# A nanobody against bacterial glycine–tRNA ligase

An arginine on a strand of bacterial glycine–tRNA ligase, the enzyme that attaches glycine to its tRNA, is the landmark of this site. Three residues of the starting nanobody meet it, while the CDR3 loop reaches toward a nearby helix. All structures and outcomes here are predictions from a structural model, plausible but untested by experiment.

Target sequence: MTVAVLPLVKKDGIAEVAKELELSLREEFTTFFDLSGAIGRRYRRMDEIGTPYCITVDYQSLDDRTVTLRYRDSMEQVRIGMDEIVSAIKEANKNYKRVEK

Starting nanobody: DVQLVESGGGLVQAGGSLRLSCAASGFTYDDYTEYWGRQAPGKGREWVSGITASSGFTAYASSVKGRFTISRDNAKNTLYLQMNNLKPEDTALYYCVKQGVLTEDTEEDEPPPTYWGQGTQVTVSS

Here is the predicted structure of the unmutated complex.
């Protein structure tokens, strides 16, 4: 299971928070970390290589410890707490496996 | 010109229920993410629950899972939080947030706007 971790911008501590988050998620998932280009282009690149989930860290993450979770299959986004990323992805994967069968 | 107005808070005994509403007006974005947060006195903000624009996915903080339900009514442009089996530790100012979704047009240094409600107080007595 692969999760991309994407800081929205390179400055103001956001990339550092995103990297710390990416390192913690490696305990549960295979992760990518990507700073390059506009966020929508990064989402497209992750879709093209088959990455099912993207986590985006932004200025609001610094305020309330939330991130954006983007689902590749629906292209929908939801704002979730950092502490709930692992459980949210595992729950989404349970639904995906049911659809396969 | 965008306003988010929460309502439905109040004082309730432990074990009780409340339904919070967040009415939005003046909203100009086609797609957004929505969530409820809360802040107890002297504490930091805590994310409670989020929902996708289509309502296809919902997520909950572990502390409220099974007790709270997020939903929305697109016709009324209103976000809801049904809170059941309330506990004293649920006491907080509850607020809704709307944030524009990230698109190909999102600039690296110009994140989409985030809109905050003023909040509605929920107090749970033992």
């Amino acid at each position: 299971m692969t999760v991309a971790v994407l800081p929205l911008v390179k400055k103001d501590g956001i990339a550092e928070v995103a990297k710390e988050l990416e390192l913690s998620l490696r305990e549960e998932f295979t992760t990518f970390f990507d700073l390059s280009g506009a966020i929508g282009r990064r989402y497209r690149r992750m879709d093209e290589i088959g990455t099912p989930y993207c986590i985006t860290v932004d200025y609001q993450s610094l305020d309330d410890r939330t991130v954006t979770l983007r689902y590749r299959d629906s292209m929908e986004q939801v704002r979730i707490g950092m502490d709930e990323i692992v459980s949210a992805i595992k729950e989404a994967n349970k639904n995906y496996k049911r659809v396969e069968k | 010109d965008v306003q988010l107005v929460e309502s439905g808070g109040g004082l309730v005994q432990a074990g009780g229920s409340l339904r919070l509403s967040c009415a939005a007006s003046g909203f100009t974005y086609d797609d957004y993410t929505e969530y409820w947060g809360r802040q107890a006195p002297g504490k930091g903000r805590e994310w409670v629950s989020g929902i996708t624009a289509s309502s296809g996915f919902t997520a909950y903080a572990s502390s409220v899972k099974g007790r709270f339900t997020i939903s929305r009514d697109n016709a009324k442009n209103t976000l809801y939080l049904q809170m059941n089996n309330l506990k004293p530790e649920d006491t907080a100012l509850y607020y809704c947030v709307k944030q524009g979704v990230l698109t190909e047009d999102t600039e690296e240094d110009e994140p989409p706007p985030t809109y905050w409600g003023q909040g509605t107080q929920v107090t749970v007595s033992s």

Numbering is sequential along each chain, not by antibody convention. Each mutant is compared with the parent, the best design up to that point. Replacements are always in the binder.

## 1. Position 109

The first replacement is aspartate 109 to asparagine, in CDR3, where the aspartate forms a salt bridge with target Lys11. The mutant is predicted to bind more tightly and becomes the parent. Asn109 gives up the bridge, hydrogen-bonds to the backbone of target Leu8, Gly37 and Ile39, and rests against Leu8 and Ala38. An amide can both donate and accept hydrogen bonds, which probably suits exposed backbone better than a carboxylate does.

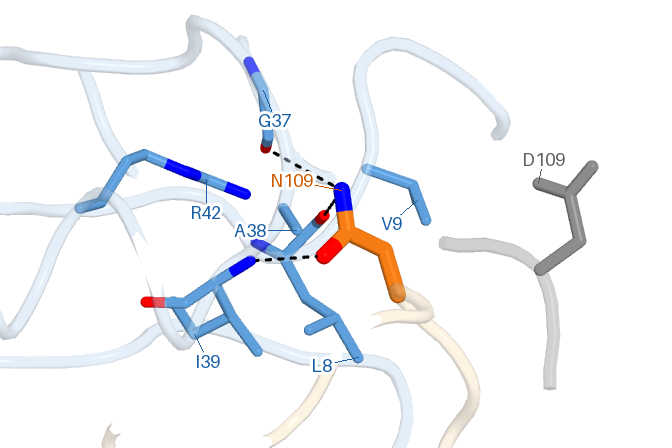
Aspartate 109 to asparagine near target Leu8, Gly37 and Ile39, with the old binder laid onto the new pose (old side chain gray, new orange, target blue). The close-ups each come from a single predicted structure, whose polar contacts are dashed; a bond that most other predictions lack is treated as absent in the text.

## 2. Position 53

Alanine 53 to proline alters a CDR2 residue that only grazes target Glu76. In this binder, the replacement is predicted to reduce binding. Pro53 remains peripheral, but binder Glu104 loses its bonds to target Arg44 and Arg70. Proline's rigid ring may shift the pose, though local contacts offer no explanation.

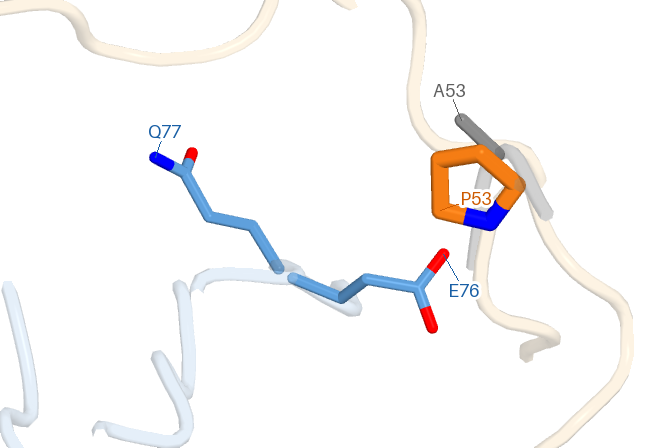
Alanine 53 to proline, with target Glu76 and Gln77.

## 3. Positions 35 and 50

This mutant combines tyrosine 35 to phenylalanine with glycine 50 to isoleucine. Tyr35, in CDR1, hydrogen-bonds to target Gln60 and Asp64 and lies against Arg79; Gly50, in CDR2, brushes Val78 and Arg79. The pair likely makes the nanobody a far looser binder, with no reliable pose. The missing hydroxyl, crowding at position 50, or both could be responsible.

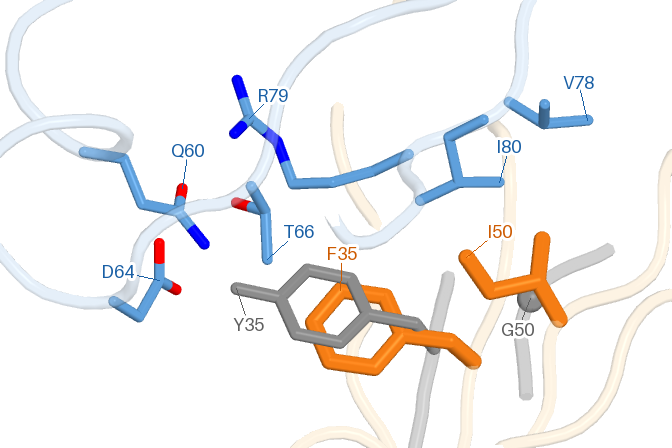
Tyrosine 35 to phenylalanine and glycine 50 to isoleucine, with target Gln60, Asp64, Val78 and Arg79.

## 4. Positions 103 and 108

Threonine 103 to phenylalanine accompanies glutamate 108 to arginine. In CDR3, Thr103 skims target Gly40 and Tyr43, and Glu108 skims Ile39. Predicted binding is on par with the parent, which is retained. Both new side chains remain marginal, so the ring and the reversed charge apparently find little to engage.

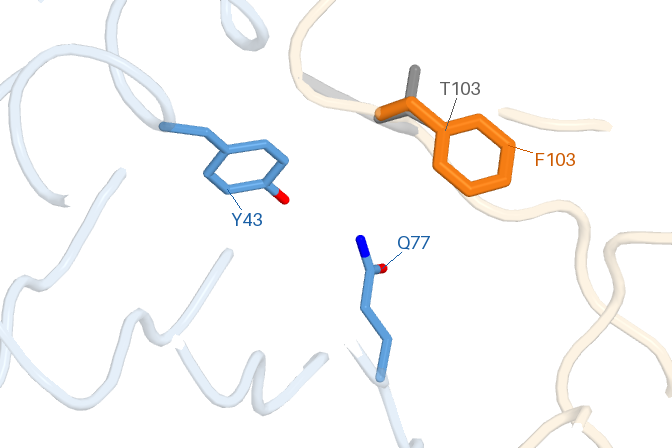
Threonine 103 to phenylalanine, with target Tyr43 and Gln77.

## 5. Positions 52 and 104

The replacements are threonine 52 to isoleucine and glutamate 104 to glutamine. Thr52 hydrogen-bonds to target Glu76 and touches Val78; Glu104 has a backbone hydrogen bond with Arg44 and a salt bridge to Arg70. Together they are not expected to alter binding, and neither is kept. Ile52 lies against Tyr71, Glu76, Gln77 and Val78, while Gln104 retains its hold on Arg44. Wider packing may offset the lost side-chain bonds.

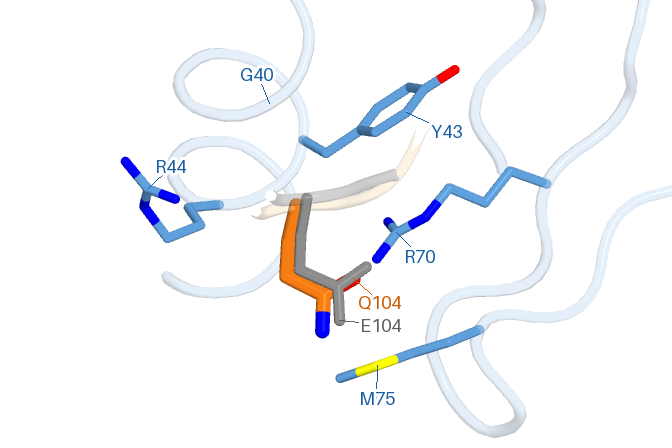
Glutamate 104 to glutamine, with target Arg44 and Arg70.

## 6. Position 109

Asparagine 109 to leucine replaces the amide bonded to the backbone of target Leu8, Gly37 and Ile39. This likely makes the nanobody a looser binder than its parent. Leu109 makes only glancing contact with Leu8 and Val9. Since the two side chains are similar in size, the polar group appears to be what matters.

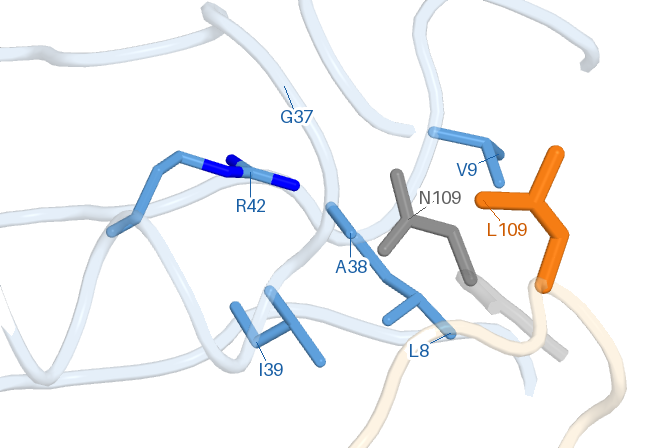
Asparagine 109 to leucine, with target Leu8, Val9, Gly37 and Ile39.

## 7. Positions 52 and 108

Threonine 52 to serine is paired with glutamate 108 to threonine. Thr52 bonds to target Glu76 and touches Val78, while Glu108 grazes Ile39. The mutant is predicted to be tighter and becomes the parent. Ser52 keeps the Glu76 bond, Thr108 stays peripheral, and binder Phe57 gains contact with target Ser74 and Glu76. A smaller residue at 52 may let CDR2 settle closer, but the two replacements cannot be separated.

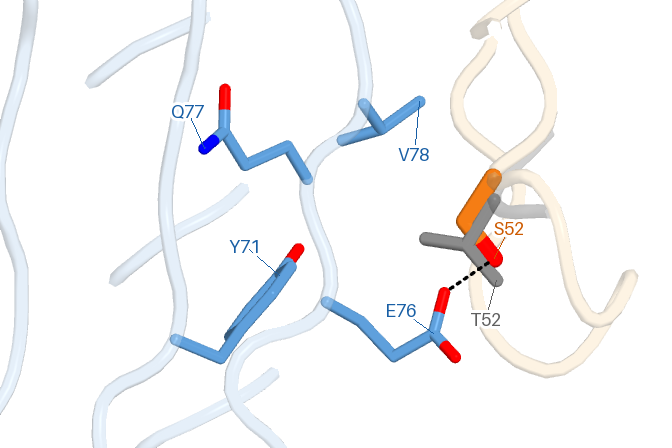
Threonine 52 to serine, with target Tyr71, Glu76 and Val78.

## 8. Positions 52 and 101

Serine 52 to glutamate comes with valine 101 to tyrosine. Ser52 bonds to target Glu76, and Val101, in CDR3, rests on Gln77. In this binder, the pair sharply reduces predicted binding and leaves no credible pose. Glu52 would face a like charge and Tyr101 may be too bulky; either could be the cause.

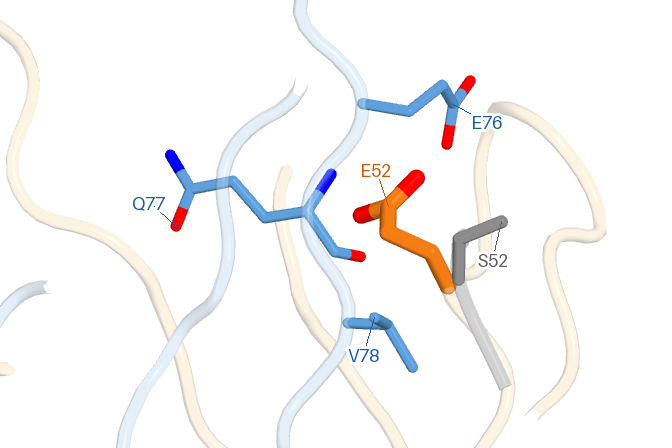
Serine 52 to glutamate, laid onto the earlier design's pose, with target Glu76, Gln77 and Val78.

## 9. Positions 109 and 111

This mutant carries asparagine 109 to serine and proline 111 to leucine. Asn109 bonds to the target backbone, and Pro111, also in CDR3, sits on target Tyr59. The combination likely yields a looser binder. Leu111 reaches both Leu8 and Tyr59, but Ser109 merely brushes Val9. Serine is probably too short to reproduce the amide's bonds, although the leucine may share responsibility.

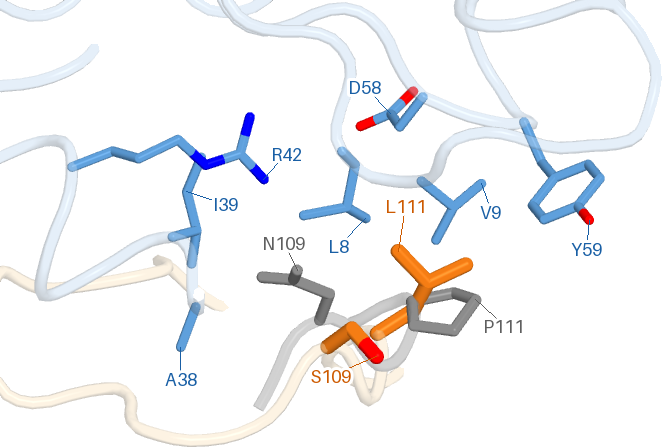
Asparagine 109 to serine and proline 111 to leucine, with target Leu8, Val9, Ile39 and Tyr59.

## 10. Positions 54 and 109

Serine 54 to arginine joins asparagine 109 to aspartate. Ser54, in CDR2, bonds to target Glu76 through both backbone and side chain; Asn109 bonds to the target backbone. The mutant is modelled as looser than the parent. Arg54 keeps the backbone bond but forms no salt bridge, and Asp109 simply lies against Val9. Mutant 1 suggests that the aspartate explains at least part of the loss.

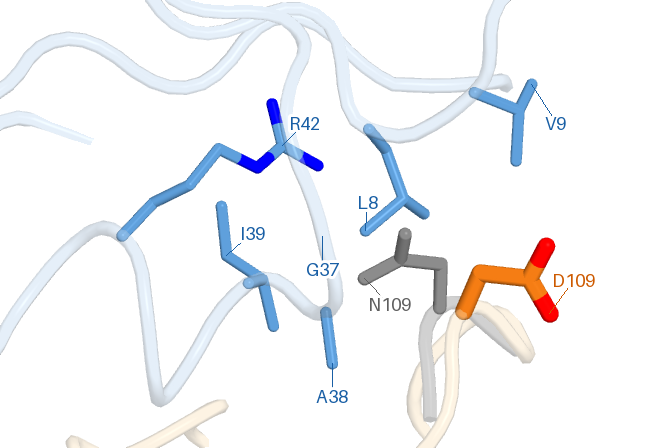
Asparagine 109 to aspartate, with target Leu8, Val9, Gly37 and Ile39.

## 11. Positions 35 and 57

The replacements are tyrosine 35 to histidine and phenylalanine 57 to isoleucine. Tyr35 bonds to target Gln60 and Asp64; Phe57, in CDR2, covers Tyr71, Ser74 and Glu76. Predicted binding is essentially unaltered, so the parent stays. His35 rests on Arg79 without the tyrosine's bonds, and Ile57 exchanges Ser74 for Val78. Binder Gln99 now bonds to Gln60, perhaps compensating.

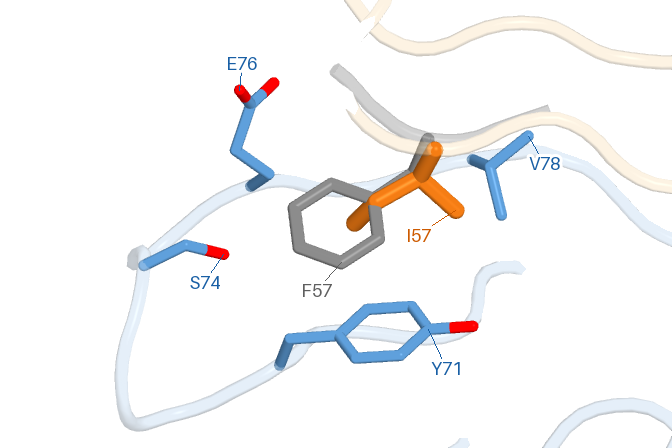
Phenylalanine 57 to isoleucine, with target Tyr71, Ser74, Glu76 and Val78.

## 12. Position 50

Glycine 50 to lysine alters a residue in light contact with target Val78 and Arg79. It likely makes the nanobody a much looser binder, and no dependable pose emerges. With isoleucine also present in a mutant that loses its pose, lack of room is the simplest inference. Repulsion from Arg79 may add to the cost of lysine.

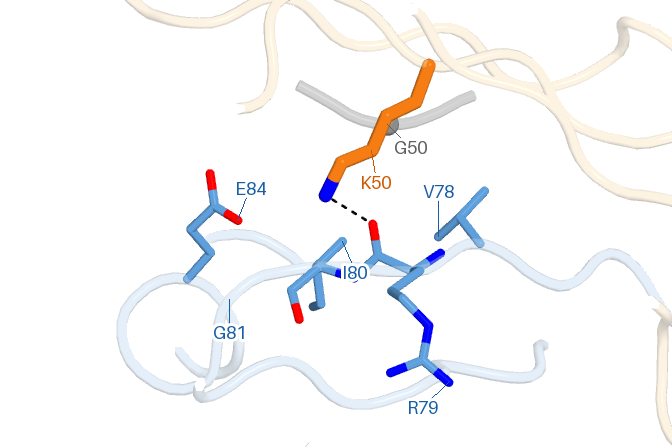
Glycine 50 to lysine, with target Val78, Arg79 and Ile80.

## 13. Positions 57 and 111

Phenylalanine 57 to isoleucine is combined with proline 111 to phenylalanine. Phe57 covers target Tyr71, Ser74 and Glu76, and Pro111 sits on Tyr59. The mutant is predicted to be tighter and becomes the parent. Ile57 lies against Tyr71, Glu76 and Val78, Phe111 spreads across Asp58, Tyr59 and Gln60, and binder Asn109 adds a hydrogen bond to target Arg42. Improved packing at either position is a plausible reason.

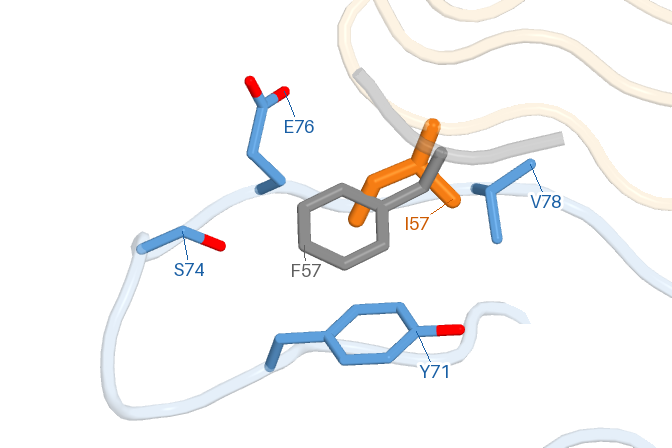
Phenylalanine 57 to isoleucine, with target Tyr71, Ser74, Glu76 and Val78.

## 14. Positions 51 and 104

Isoleucine 51 to phenylalanine accompanies glutamate 104 to glutamine. Ile51, in CDR2, grazes target Val78, and Glu104 bonds to Arg44 and Arg70. In this binder, the pair is expected to reduce binding. Gln104 loses the Arg70 bridge; Phe51 stays marginal, but binder Ser52 and Ile57 lose their contacts with Glu76. Because mutant 5 tolerates Gln104, a CDR2 displaced by the ring is a reasonable, unproven suspect.

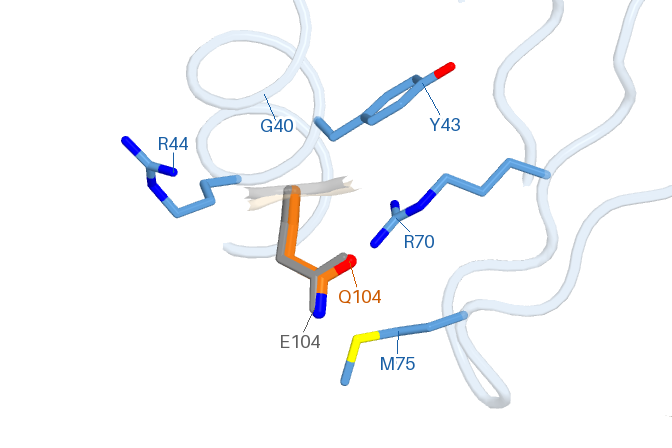
Glutamate 104 to glutamine, with target Arg44 and Arg70.

## 15. Positions 106 and 111

Threonine 106 to glutamate is paired with phenylalanine 111 to proline. Thr106, in CDR3, rests on target Ile39 and shares a backbone hydrogen bond with Gly40; Phe111 covers Asp58, Tyr59 and Gln60. The result is likely neither tighter nor looser, and the parent stands. Glu106 preserves both contacts, while Pro111 touches only Tyr59. The ring at 111 may therefore be dispensable, unless the glutamate masks its loss.

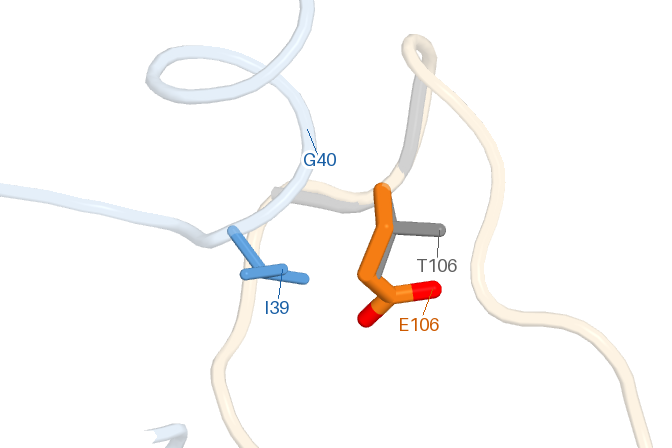
Threonine 106 to glutamate, with target Ile39 and Gly40.

## 16. Positions 51 and 103

The replacements are isoleucine 51 to valine and threonine 103 to serine. Ile51 grazes target Val78, and Thr103 skims Gly40, Tyr43 and Gln77. Computed binding is on par with the parent, which is retained. The same faint contacts persist, suggesting that neither deleted methyl group does much at the interface.

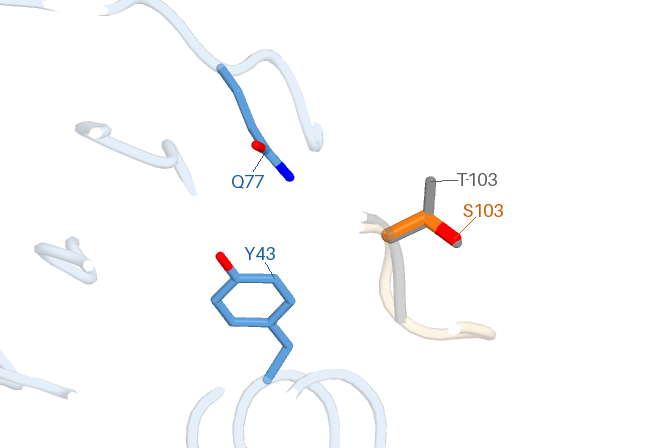
Threonine 103 to serine, with target Tyr43 and Gln77.

## What the target asks of a binder

The best design is mutant 13, carrying Ser52, Ile57, Thr108, Asn109 and Phe111. It has a confidently modelled interface and is predicted to bind far better than the starting nanobody.

Final nanobody: DVQLVESGGGLVQAGGSLRLSCAASGFTYDDYTEYWGRQAPGKGREWVSGISASSGITAYASSVKGRFTISRDNAKNTLYLQMNNLKPEDTALYYCVKQGVLTEDTETNEFPPTYWGQGTQVTVSS

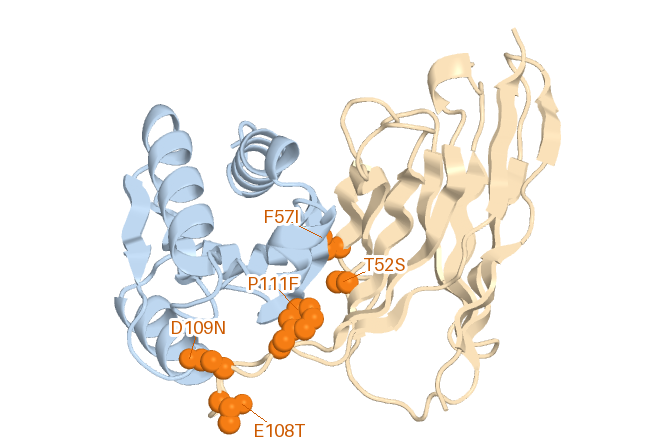
The final complex, with the target pale blue, the binder pale orange and the side chains that differ from the start as orange spheres.

The predictions most clearly favor asparagine at binder position 109, bonding to the backbone of target Leu8, Gly37 and Ile39. Around target Glu76, they favor small hydroxyl residues at 52 and 54 and a hydrophobic side chain at 57, with glycine at 50 beside Val78 and Arg79. Phenylalanine fits at 111, though its separate benefit is uncertain, and positions 103 and 108 appear permissive.

Binder Tyr35, Trp47 and Gln99 surround target Arg79, while Leu102, Glu104 and Thr106 hold CDR3 against the helix from Ile39 to Arg44. Of these, Trp47, Gln99 and Leu102 are never varied, and 35, 104 and 106 each tolerate a replacement in at least one pairing.

The predictions argue against a large side chain at 50, proline at 53, and leucine, serine or aspartate at 109. On the weaker evidence of double mutants, they also discourage phenylalanine at 51, glutamate at 52 and tyrosine at 101.